# Side-chain swaps in a minibinder against a TIGR02453 family protein

A lone tryptophan stands out among the leucines, prolines and charged side chains of this largely helical site. The target is a TIGR02453 family protein from Polynucleobacter, and the binder has 65 residues.

Target sequence: MSDFNGFSPKAFQFLEDLTDNQNRVWFAEHRSEYEEFVREPMKRFTEALSNTLSNKDIPLWGDPKKSLFRINRDARFSKAKHPYNMHASGLFTRTGDKHSPGVLYFRLDPLGSRCAAGYLQPETHILKKLRQGILDNPKAWLLIEKSLKRKGYELDYSHTLARIPRGFVDVPKEIESAIKLKGWIVRKQLPRSIICSKGLVNEVADFAKDMLPLLSFGWLHIQ

Starting binder: MKYSFKIPKNIEVVSDFYLFLESLVKDLPELKKSAKSAVKKSKSNEKHFHVSSSNYKRLMKYLYK

Backbone model:
């Protein structure tokens, strides 16, 4: 049994200080704080959560070496003067590979920690299959949305196409908005009191369990 | 009200279909009869794949307990 007793509040202090000190000299001087309060706890969290998910028969896992995003920003995509991410995060998937579709995401962030699940920027060919799944099984999709609402979750409709994509004809009115989604995303905010507690791992595992109808609907249609 | 599930044509996805049914019916128990029917239809498309599937076994335990 892996024990993870929650993050130290010093994890948030480091990330807040990093936000205010976006330069390589400062980071080098404070690397030991990063390692102790952010990076190593993220690895232990990843192990503990993966063990808990396995014990609950939830087919998602992460590897502490490969499933966590680096703190350094990718130079190819960085347009700002921010060499470091101001959060720490990771992905849990069926294969442990961050590129596998259908994910559980965790983010340690001083501006608001959260977990999320779904199909979070799927490749075009995957998104086409996800859309076809809704069109093929519209009543099942609506029942997934009903289940999410009953549990207090909302699917994120903030990123949609303006029109129904080409190749999707005779779309019932009740699923038009879902067909337009650019990805399927459900988020849960995690207060610092939860992040810094023994209950964190179970809280995220319970969220993953609640997302299984959505995740498995996608998995069965993208094959 | 009618609950319909379109049966997967590809046998390799049936494990995910069983997981979907189990997880959805746990949240919406009124769907148990529809899930039983969907499982029966999916089983008629099997060749030799599903005898040992843990998702099938778990779903059958849940549906018939």
């Amino acid at each position: 049994m892996s024990d993870f007793n929650g993050f130290s509040p010093k994890a948030f202090q480091f990330l807040e200080d990093l936000t205010d000190n976006q330069n390589r000299v400062w980071f080098a001087e404070h690397r030991s704080e990063y390692e102790e309060f952010v990076r190593e706890p993220m690895k232990r969290f990843t192990e503990a959560l993966s063990n808990t998910l396995s014990n609950k028969d939830i087919p998602l896992w992460g590897d502490p070496k490969k499933s966590l995003f680096r703190i350094n920003r990718d130079a190819r995509f960085s347009k700002a003067k921010h060499p470091y991410n101001m959060h720490a995060s990771g992905l849990f998937t069926r294969t442990g590979d961050k590129h596998s579709p259908g994910v559980l995401y965790f983010r340690l962030d001083p501006l608001g920690s959260r977990c999320a699940a779904g199909y979070l920027q799927p490749e075009t060919h995957i998104l086409k299959k996800l859309r076809q799944g809704i069109l093929d099984n519209p009543k099942a999709w609506l029942l997934i949305e009903k289940s999410l609402k009953r549990k207090g979750y909302e699917l994120d409709y903030s990123h949609t196409l303006a029109r129904i994509p080409r190749g999707f004809v005779d779309v019932p009115k009740e699923i038009e908005s879902a067909i337009k989604l650019k990805g399927w995303i459900v988020r849960k905010q995690l207060p610092r009191s939860i992040i810094c507690s023994k209950g964190l791992v179970n809280e995220v595992a319970d969220f993953a369990k609640d997302m299984l109808p959505l995740l498995s609907f996608g998995w069965l249609h993208i094959q | 009200m009618k609950y319909s599930f379109k049966i997967p044509k590809n046998i390799e996805v049936v494990s995910d279909f069983y997981l979907f049914l189990e997880s959805l019916v746990k949240d919406l128990p009124e769907l148990k009869k529809s899930a039983k029917s969907a499982v029966k239809k999916s089983k008629s498309n099997e060749k030799h794949f599903h005898v040992s599937s843990s998702n099938y076994k778990r779903l059958m335990k849940y549906l018939y307990k």

All structures here, and every rise or fall in binding, come from computation rather than measurement. Each design is compared with its parent sequence, the best so far. Swapped residues always belong to the binder, and the partners they touch to the target.

## Design 1

Phenylalanine goes in place of Lys6, Leu28 and Leu31, and histidine in place of Phe17. In the parent sequence, Lys6 makes a backbone hydrogen bond with Asn137, Phe17 touches Leu220, and both leucines meet Leu143. Predicted affinity falls sharply. No reliable pose emerges, so the cause stays open.

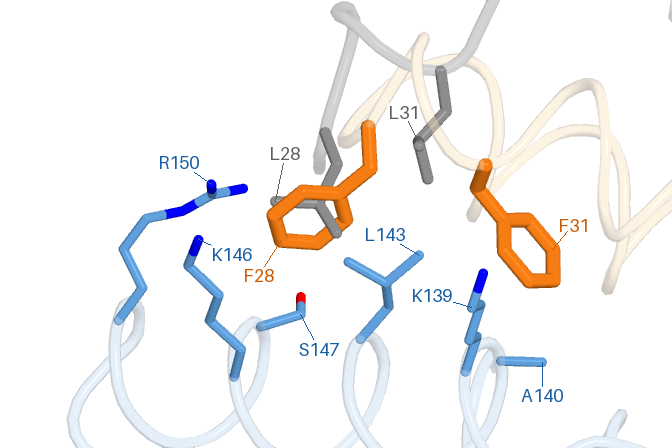
Phenylalanine in place of Leu28 and Leu31 near target Leu143 and Lys146, with old side chains gray, new ones orange and target residues blue. Only one of the repeated predictions is pictured each time, with dashes for its possible hydrogen bonds; the description keeps to bonds found in a majority of the models.

## Design 2

This design has serine in place of Val13, arginine in place of Lys43 and aspartate in place of Asn55. Only Val13, on helix 1, has steady partners: Leu220 and Gln223. The modelled interaction gets much weaker. The binder cannot be placed with confidence, and no single swap can be blamed.

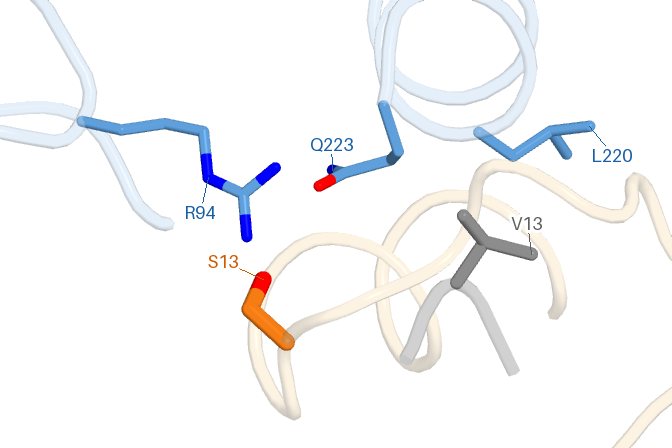
Serine in place of Val13, overlaid on the parent's pose near target Leu220 and Gln223.

## Design 3

Serine comes in place of Asp16, methionine in place of Leu19 and Leu28, and tryptophan in place of Leu31. Asp16 forms a salt bridge with Arg94, Leu19 touches Trp219, and the other leucines cover Leu143. Computed binding drops steeply. Ser16 touches only Leu220, Met28 loses Leu143 and Ser147, and Met19 and Trp31 keep the old partners. Thinner packing at positions 16 and 28 may contribute.

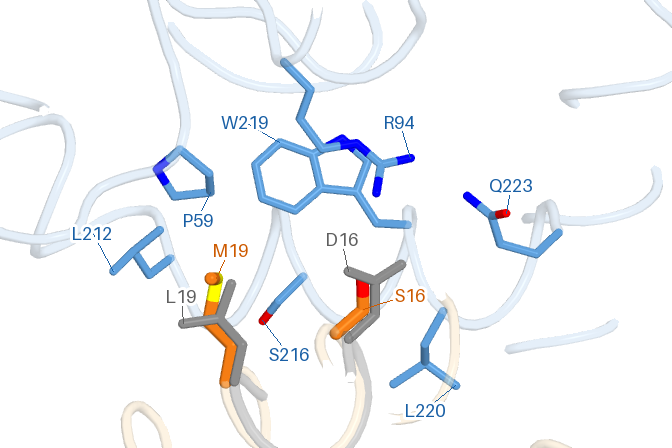
Serine in place of Asp16 and methionine in place of Leu19, near target Arg94 and Trp219.

## Design 4

The swaps are arginine in place of Lys6, asparagine in place of Phe20 and Asp27, and phenylalanine in place of Leu24. Lys6 meets Asn137, Phe20 and Leu24 share Ile144, and Asp27 pairs with Lys151. The design is predicted to bind far worse. Its pose is uncertain, though a polar amide plausibly suits Phe20's oily surroundings poorly.

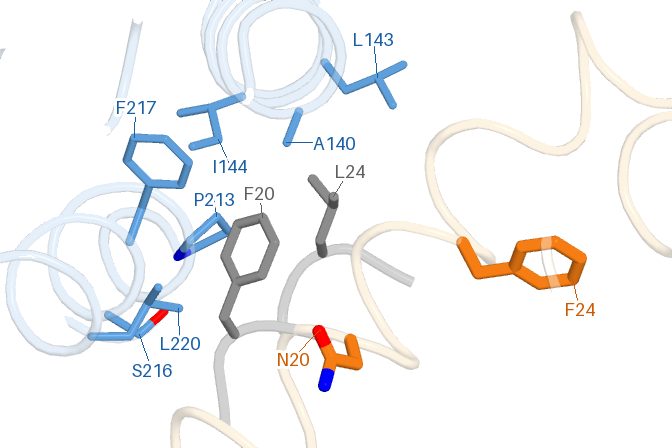
Asparagine in place of Phe20 and phenylalanine in place of Leu24, overlaid on the parent's pose near target Ile144 and Phe217.

## Design 5

The only swap is leucine in place of Phe20, which reaches from helix 1 to Ala140, Ile144, Pro213, Ser216, Phe217 and Leu220. It is predicted to be harmless but no real gain, so the parent sequence stays. Leu20 keeps Ile144, Pro213 and Phe217, while binder Leu24 picks up Pro213. An aromatic ring therefore seems dispensable if the hydrophobic patch stays covered.

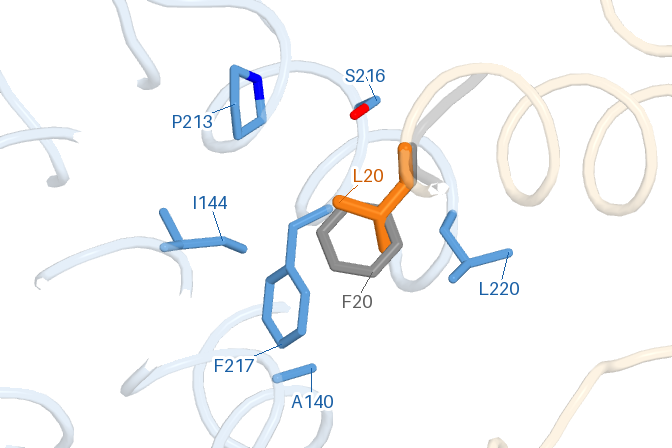
Leucine in place of Phe20, near target Ile144, Pro213 and Phe217.

## Design 6

Glutamate goes in place of Lys6, tyrosine in place of Asp16, isoleucine in place of Phe20 and tryptophan in place of Leu28. The old partners include Asn137, Arg94, Phe217 and Leu143, respectively. Together the swaps are predicted to be very harmful. With no dependable pose, crowding by the new rings is only a guess.

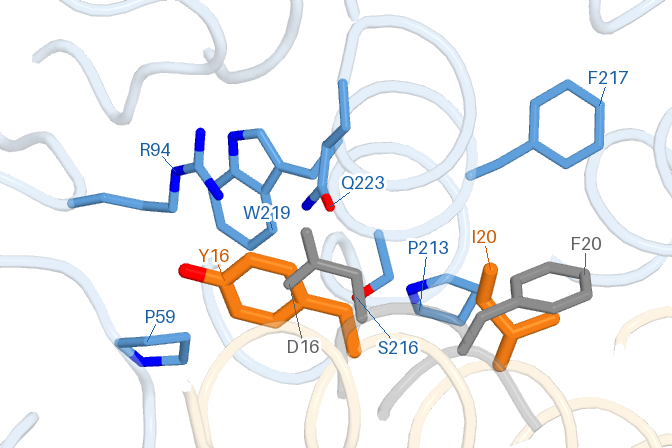
Isoleucine in place of Phe20 and tyrosine in place of Asp16, near target Arg94, Phe217 and Trp219.

## Design 7

Here arginine stands in place of Lys2, threonine in place of Leu19 and tryptophan in place of Phe20. Lys2 has no steady partner, Leu19 rests against Pro59, Ser216 and Trp219, and Phe20 covers the patch around Phe217. Computed binding goes far down. Thr19 only grazes Ser216, and Trp20 loses Ile144 and Leu220, suggesting a poorer hydrophobic fit along helix 1.

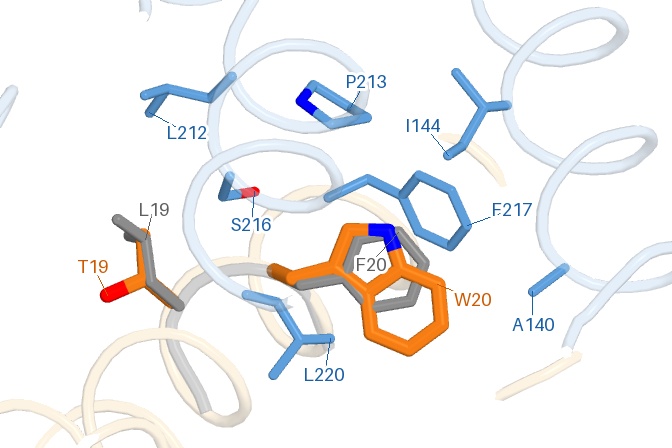
Tryptophan in place of Phe20 and threonine in place of Leu19, near target Pro213, Ser216 and Phe217.

## Design 8

Isoleucine goes in place of Asp16, a helix 1 residue that pairs with Arg94, hydrogen-bonds to Gln223 and touches Trp219 and Leu220. Predicted affinity rises, and this becomes the parent sequence. Ile16 gives up the polar bonds but lies against Arg94, Ser216, Trp219 and Leu220, while binder Phe20 loses Ala140. Nonpolar packing beside the target's tryptophan probably outweighs a salt bridge whose charges must shed water.

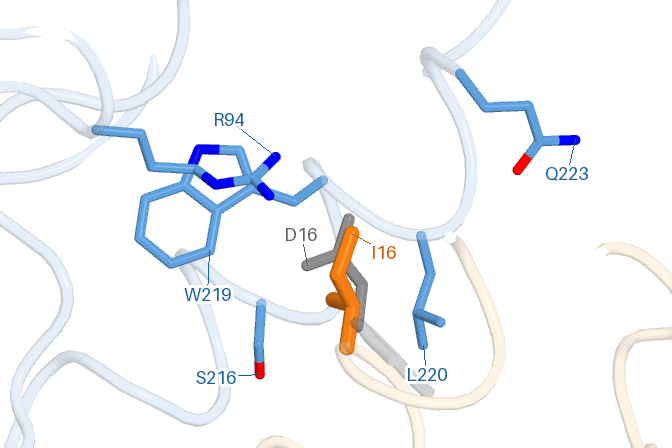
Isoleucine in place of Asp16, near target Arg94, Trp219 and Leu220.

## Design 9

This design carries histidine in place of Phe17, isoleucine in place of Leu28, leucine in place of Glu30 and glutamate in place of Arg58. Phe17 touches Leu220, Leu28 touches Leu143, Glu30 pairs with Lys146 and Arg150, and Arg58 meets target Asp57. The modelled interaction becomes far weaker. No pose is trustworthy, but poorer charge matching could contribute.

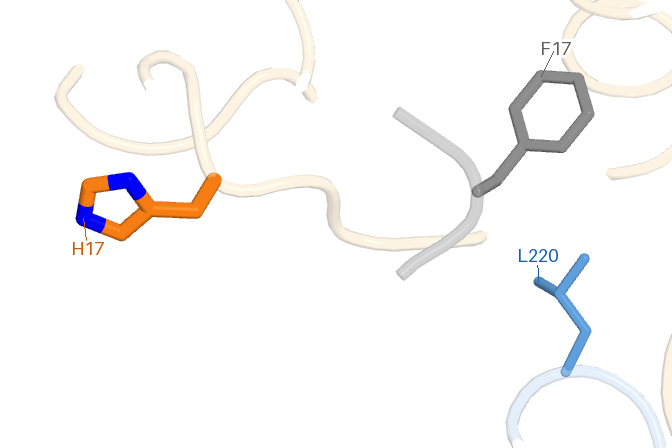
Histidine in place of Phe17, overlaid on the parent's pose near target Leu220.

## Design 10

Arginine comes in place of Val13, lysine in place of Phe20 and tyrosine in place of Leu28. The old side chains touch Leu220, Phe217 and Leu143, respectively. Predicted affinity falls a long way. The binder sits differently, with Arg13 on Trp61, Lys20 on Asp57, Pro59 and Leu212, and Tyr28 on Ala140, Leu143 and Ile144. The hydrophobic patch likely disfavors lysine's charge.

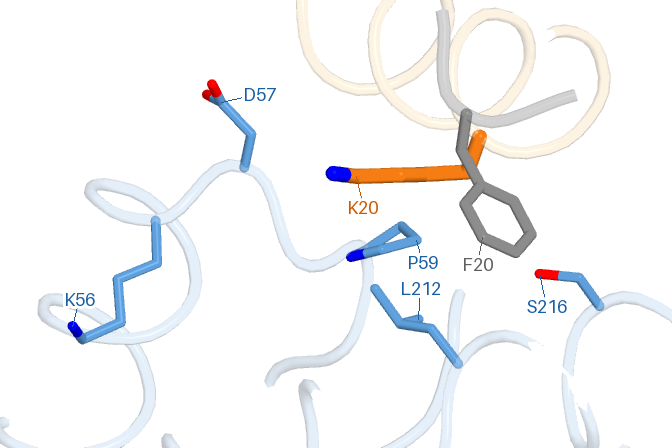
Lysine in place of Phe20 near target Asp57, Pro59 and Leu212, with the old binder overlaid on the new pose.

## Design 11

The swaps put tyrosine in place of Lys6, valine in place of Ser23 and tryptophan in place of Glu30. Lys6 brushes Asp136 and Asn137, Ser23 sits against Leu212 and Pro213, and Glu30 bridges Lys146 and Arg150. The combination is predicted to bind much worse. Its placement is unresolved, though tryptophan cannot supply glutamate's salt bridges.

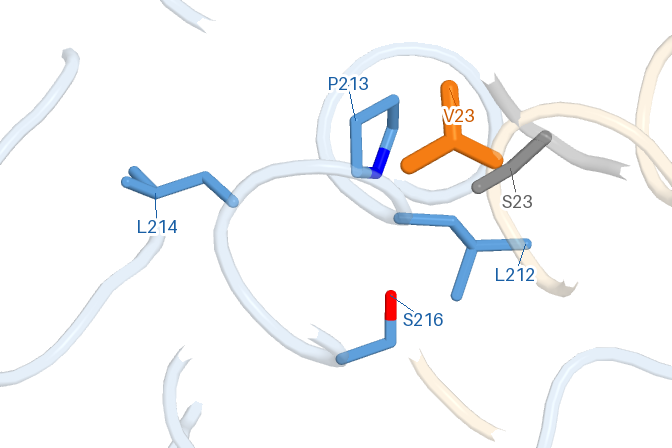
Valine in place of Ser23, overlaid on the parent's pose near target Leu212 and Pro213.

## Design 12

Threonine goes in place of Ile16 and Phe20, which share Leu220, and phenylalanine in place of Arg58, which touches target Asp57. Computed binding goes down sharply. No convincing pose appears; small polar threonines may cover the nonpolar surface too poorly.

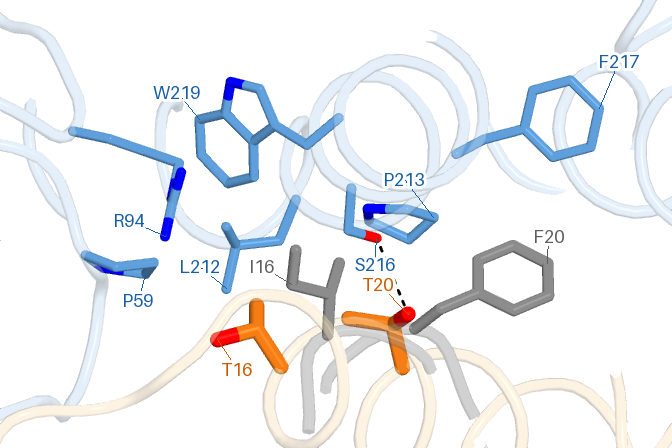
Threonine in place of Phe20 and Ile16, near target Phe217 and Trp219.

## Design 13

This design has arginine in place of Ile16, histidine in place of Phe20, tryptophan in place of Glu30 and tyrosine in place of Arg58. The respective old partners include Arg94, Phe217, Lys146 and Asp57. The set is predicted to be strongly harmful. The pose is uncertain, leaving repulsion between binder Arg16 and target Arg94 as one possibility.

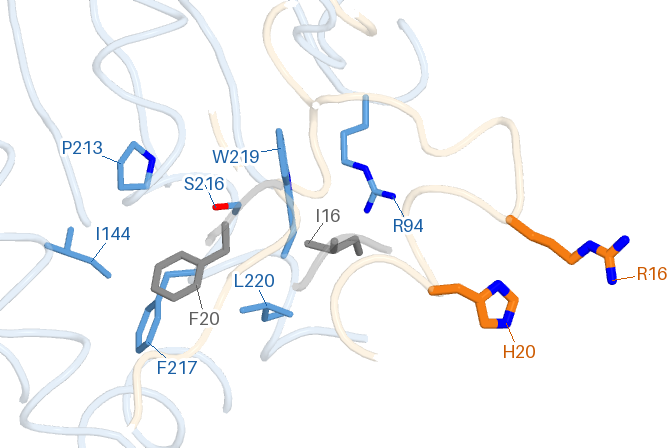
Histidine in place of Phe20 and arginine in place of Ile16, overlaid on the parent's pose near target Arg94 and Phe217.

## Design 14

Phenylalanine stands in place of Tyr3, serine in place of Val13, aspartate in place of Leu28 and glutamate in place of Arg58. Tyr3, in a loop, hydrogen-bonds to Ala140's backbone; the others touch Leu220, Leu143 and Asp57, respectively. The modelled interaction weakens greatly. In a shifted pose, Phe3 skims Ala140 and Leu143, Ser13 hydrogen-bonds to Gln223, and neither new acid finds a steady partner. Reduced packing around Leu143 may matter.

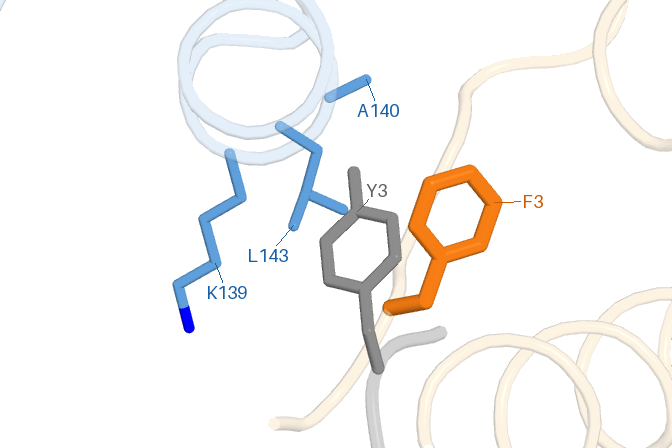
Phenylalanine in place of Tyr3, near target Lys139, Ala140 and Leu143.

## Design 15

The swaps are isoleucine in place of Val13, alanine in place of Phe17, aspartate in place of Glu30 and lysine in place of Arg58. Val13 and Phe17 share Leu220, Glu30 pairs with Lys146 and Arg150, and Arg58 meets target Asp57. Predicted affinity falls steeply. Without a reliable pose, the missing ring and shorter acid remain only suspects.

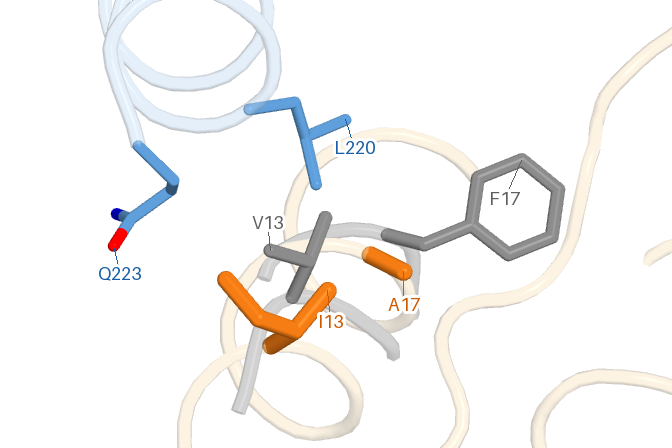
Isoleucine in place of Val13 and alanine in place of Phe17, near target Leu220 and Gln223.

## Design 16

Serine goes in place of Val13, aspartate in place of Lys33 and valine in place of Ser42. Val13 touches Leu220 and Gln223; the others, on helix 2, have no steady partners. Computed binding goes up, and all three swaps join the parent sequence. Ser13 hydrogen-bonds to Gln223, while Asp33 and Val42 gain no partners. Serine also appears in designs 2 and 14, so the accompanying swaps seem to matter.

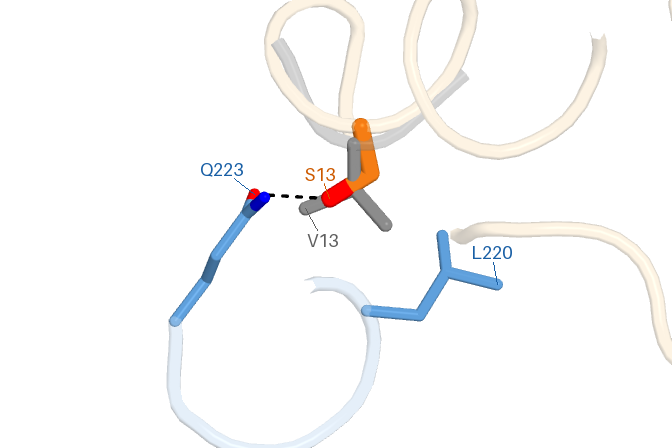
Serine in place of Val13, near target Leu220 and Gln223.

## Design 17

This design carries aspartate in place of Ser4, valine in place of Ala35, phenylalanine in place of His48 and leucine in place of Ser52. Ala35 lies on helix 2 and the rest in loops, none steadily touching the target. It is predicted to bind better, and the swaps are kept. The new residues also lack steady partners, though binder Phe5 now reaches Leu143. The contacts explain little; altered packing within the binder is possible.

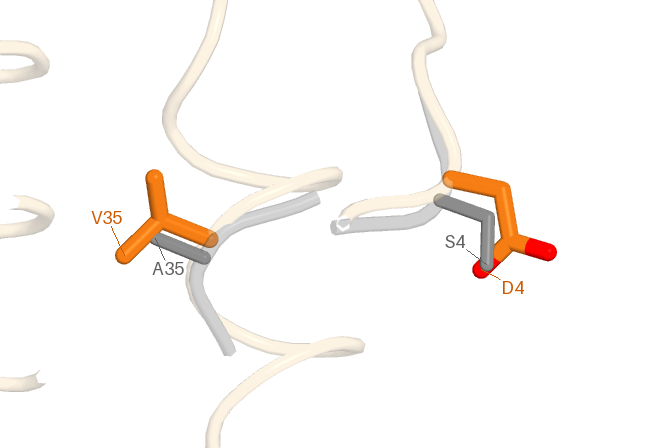
Aspartate in place of Ser4 and valine in place of Ala35, with no target residue near enough to draw.

## What the target wants

Design 17 is the best overall and is predicted to bind far better than the start. It combines the swaps of designs 8, 16 and 17.

Final binder: MKYDFKIPKNIESVSIFYLFLESLVKDLPELKDSVKSAVKKVKSNEKFFHVLSSNYKRLMKYLYK

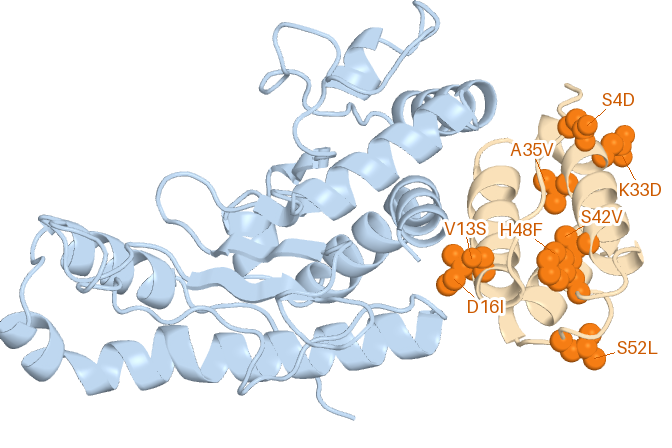
The final complex, with the target pale blue, the binder pale orange and side chains that differ from the start as orange spheres.

The predictions favor a hydrophobic face on binder helix 1: isoleucine at 16 against target Trp219 and Leu220, and phenylalanine or leucine at 20 against Ile144, Pro213 and Phe217. Only these preferences rest on single swaps.

More tentatively, they favor keeping binder Phe17, Leu19 and a small Ser23 along that helix, and Tyr3, Leu24, Leu28 and Leu31 around target Leu143. Acids at binder positions 27 and 30 complement the target's Lys151, Lys146 and Arg150. The changes to avoid, each seen only within combinations predicted to bind far worse, are polar or oversized side chains at 20, replacing Leu28, and giving up Phe17's ring or Glu30's charge and reach.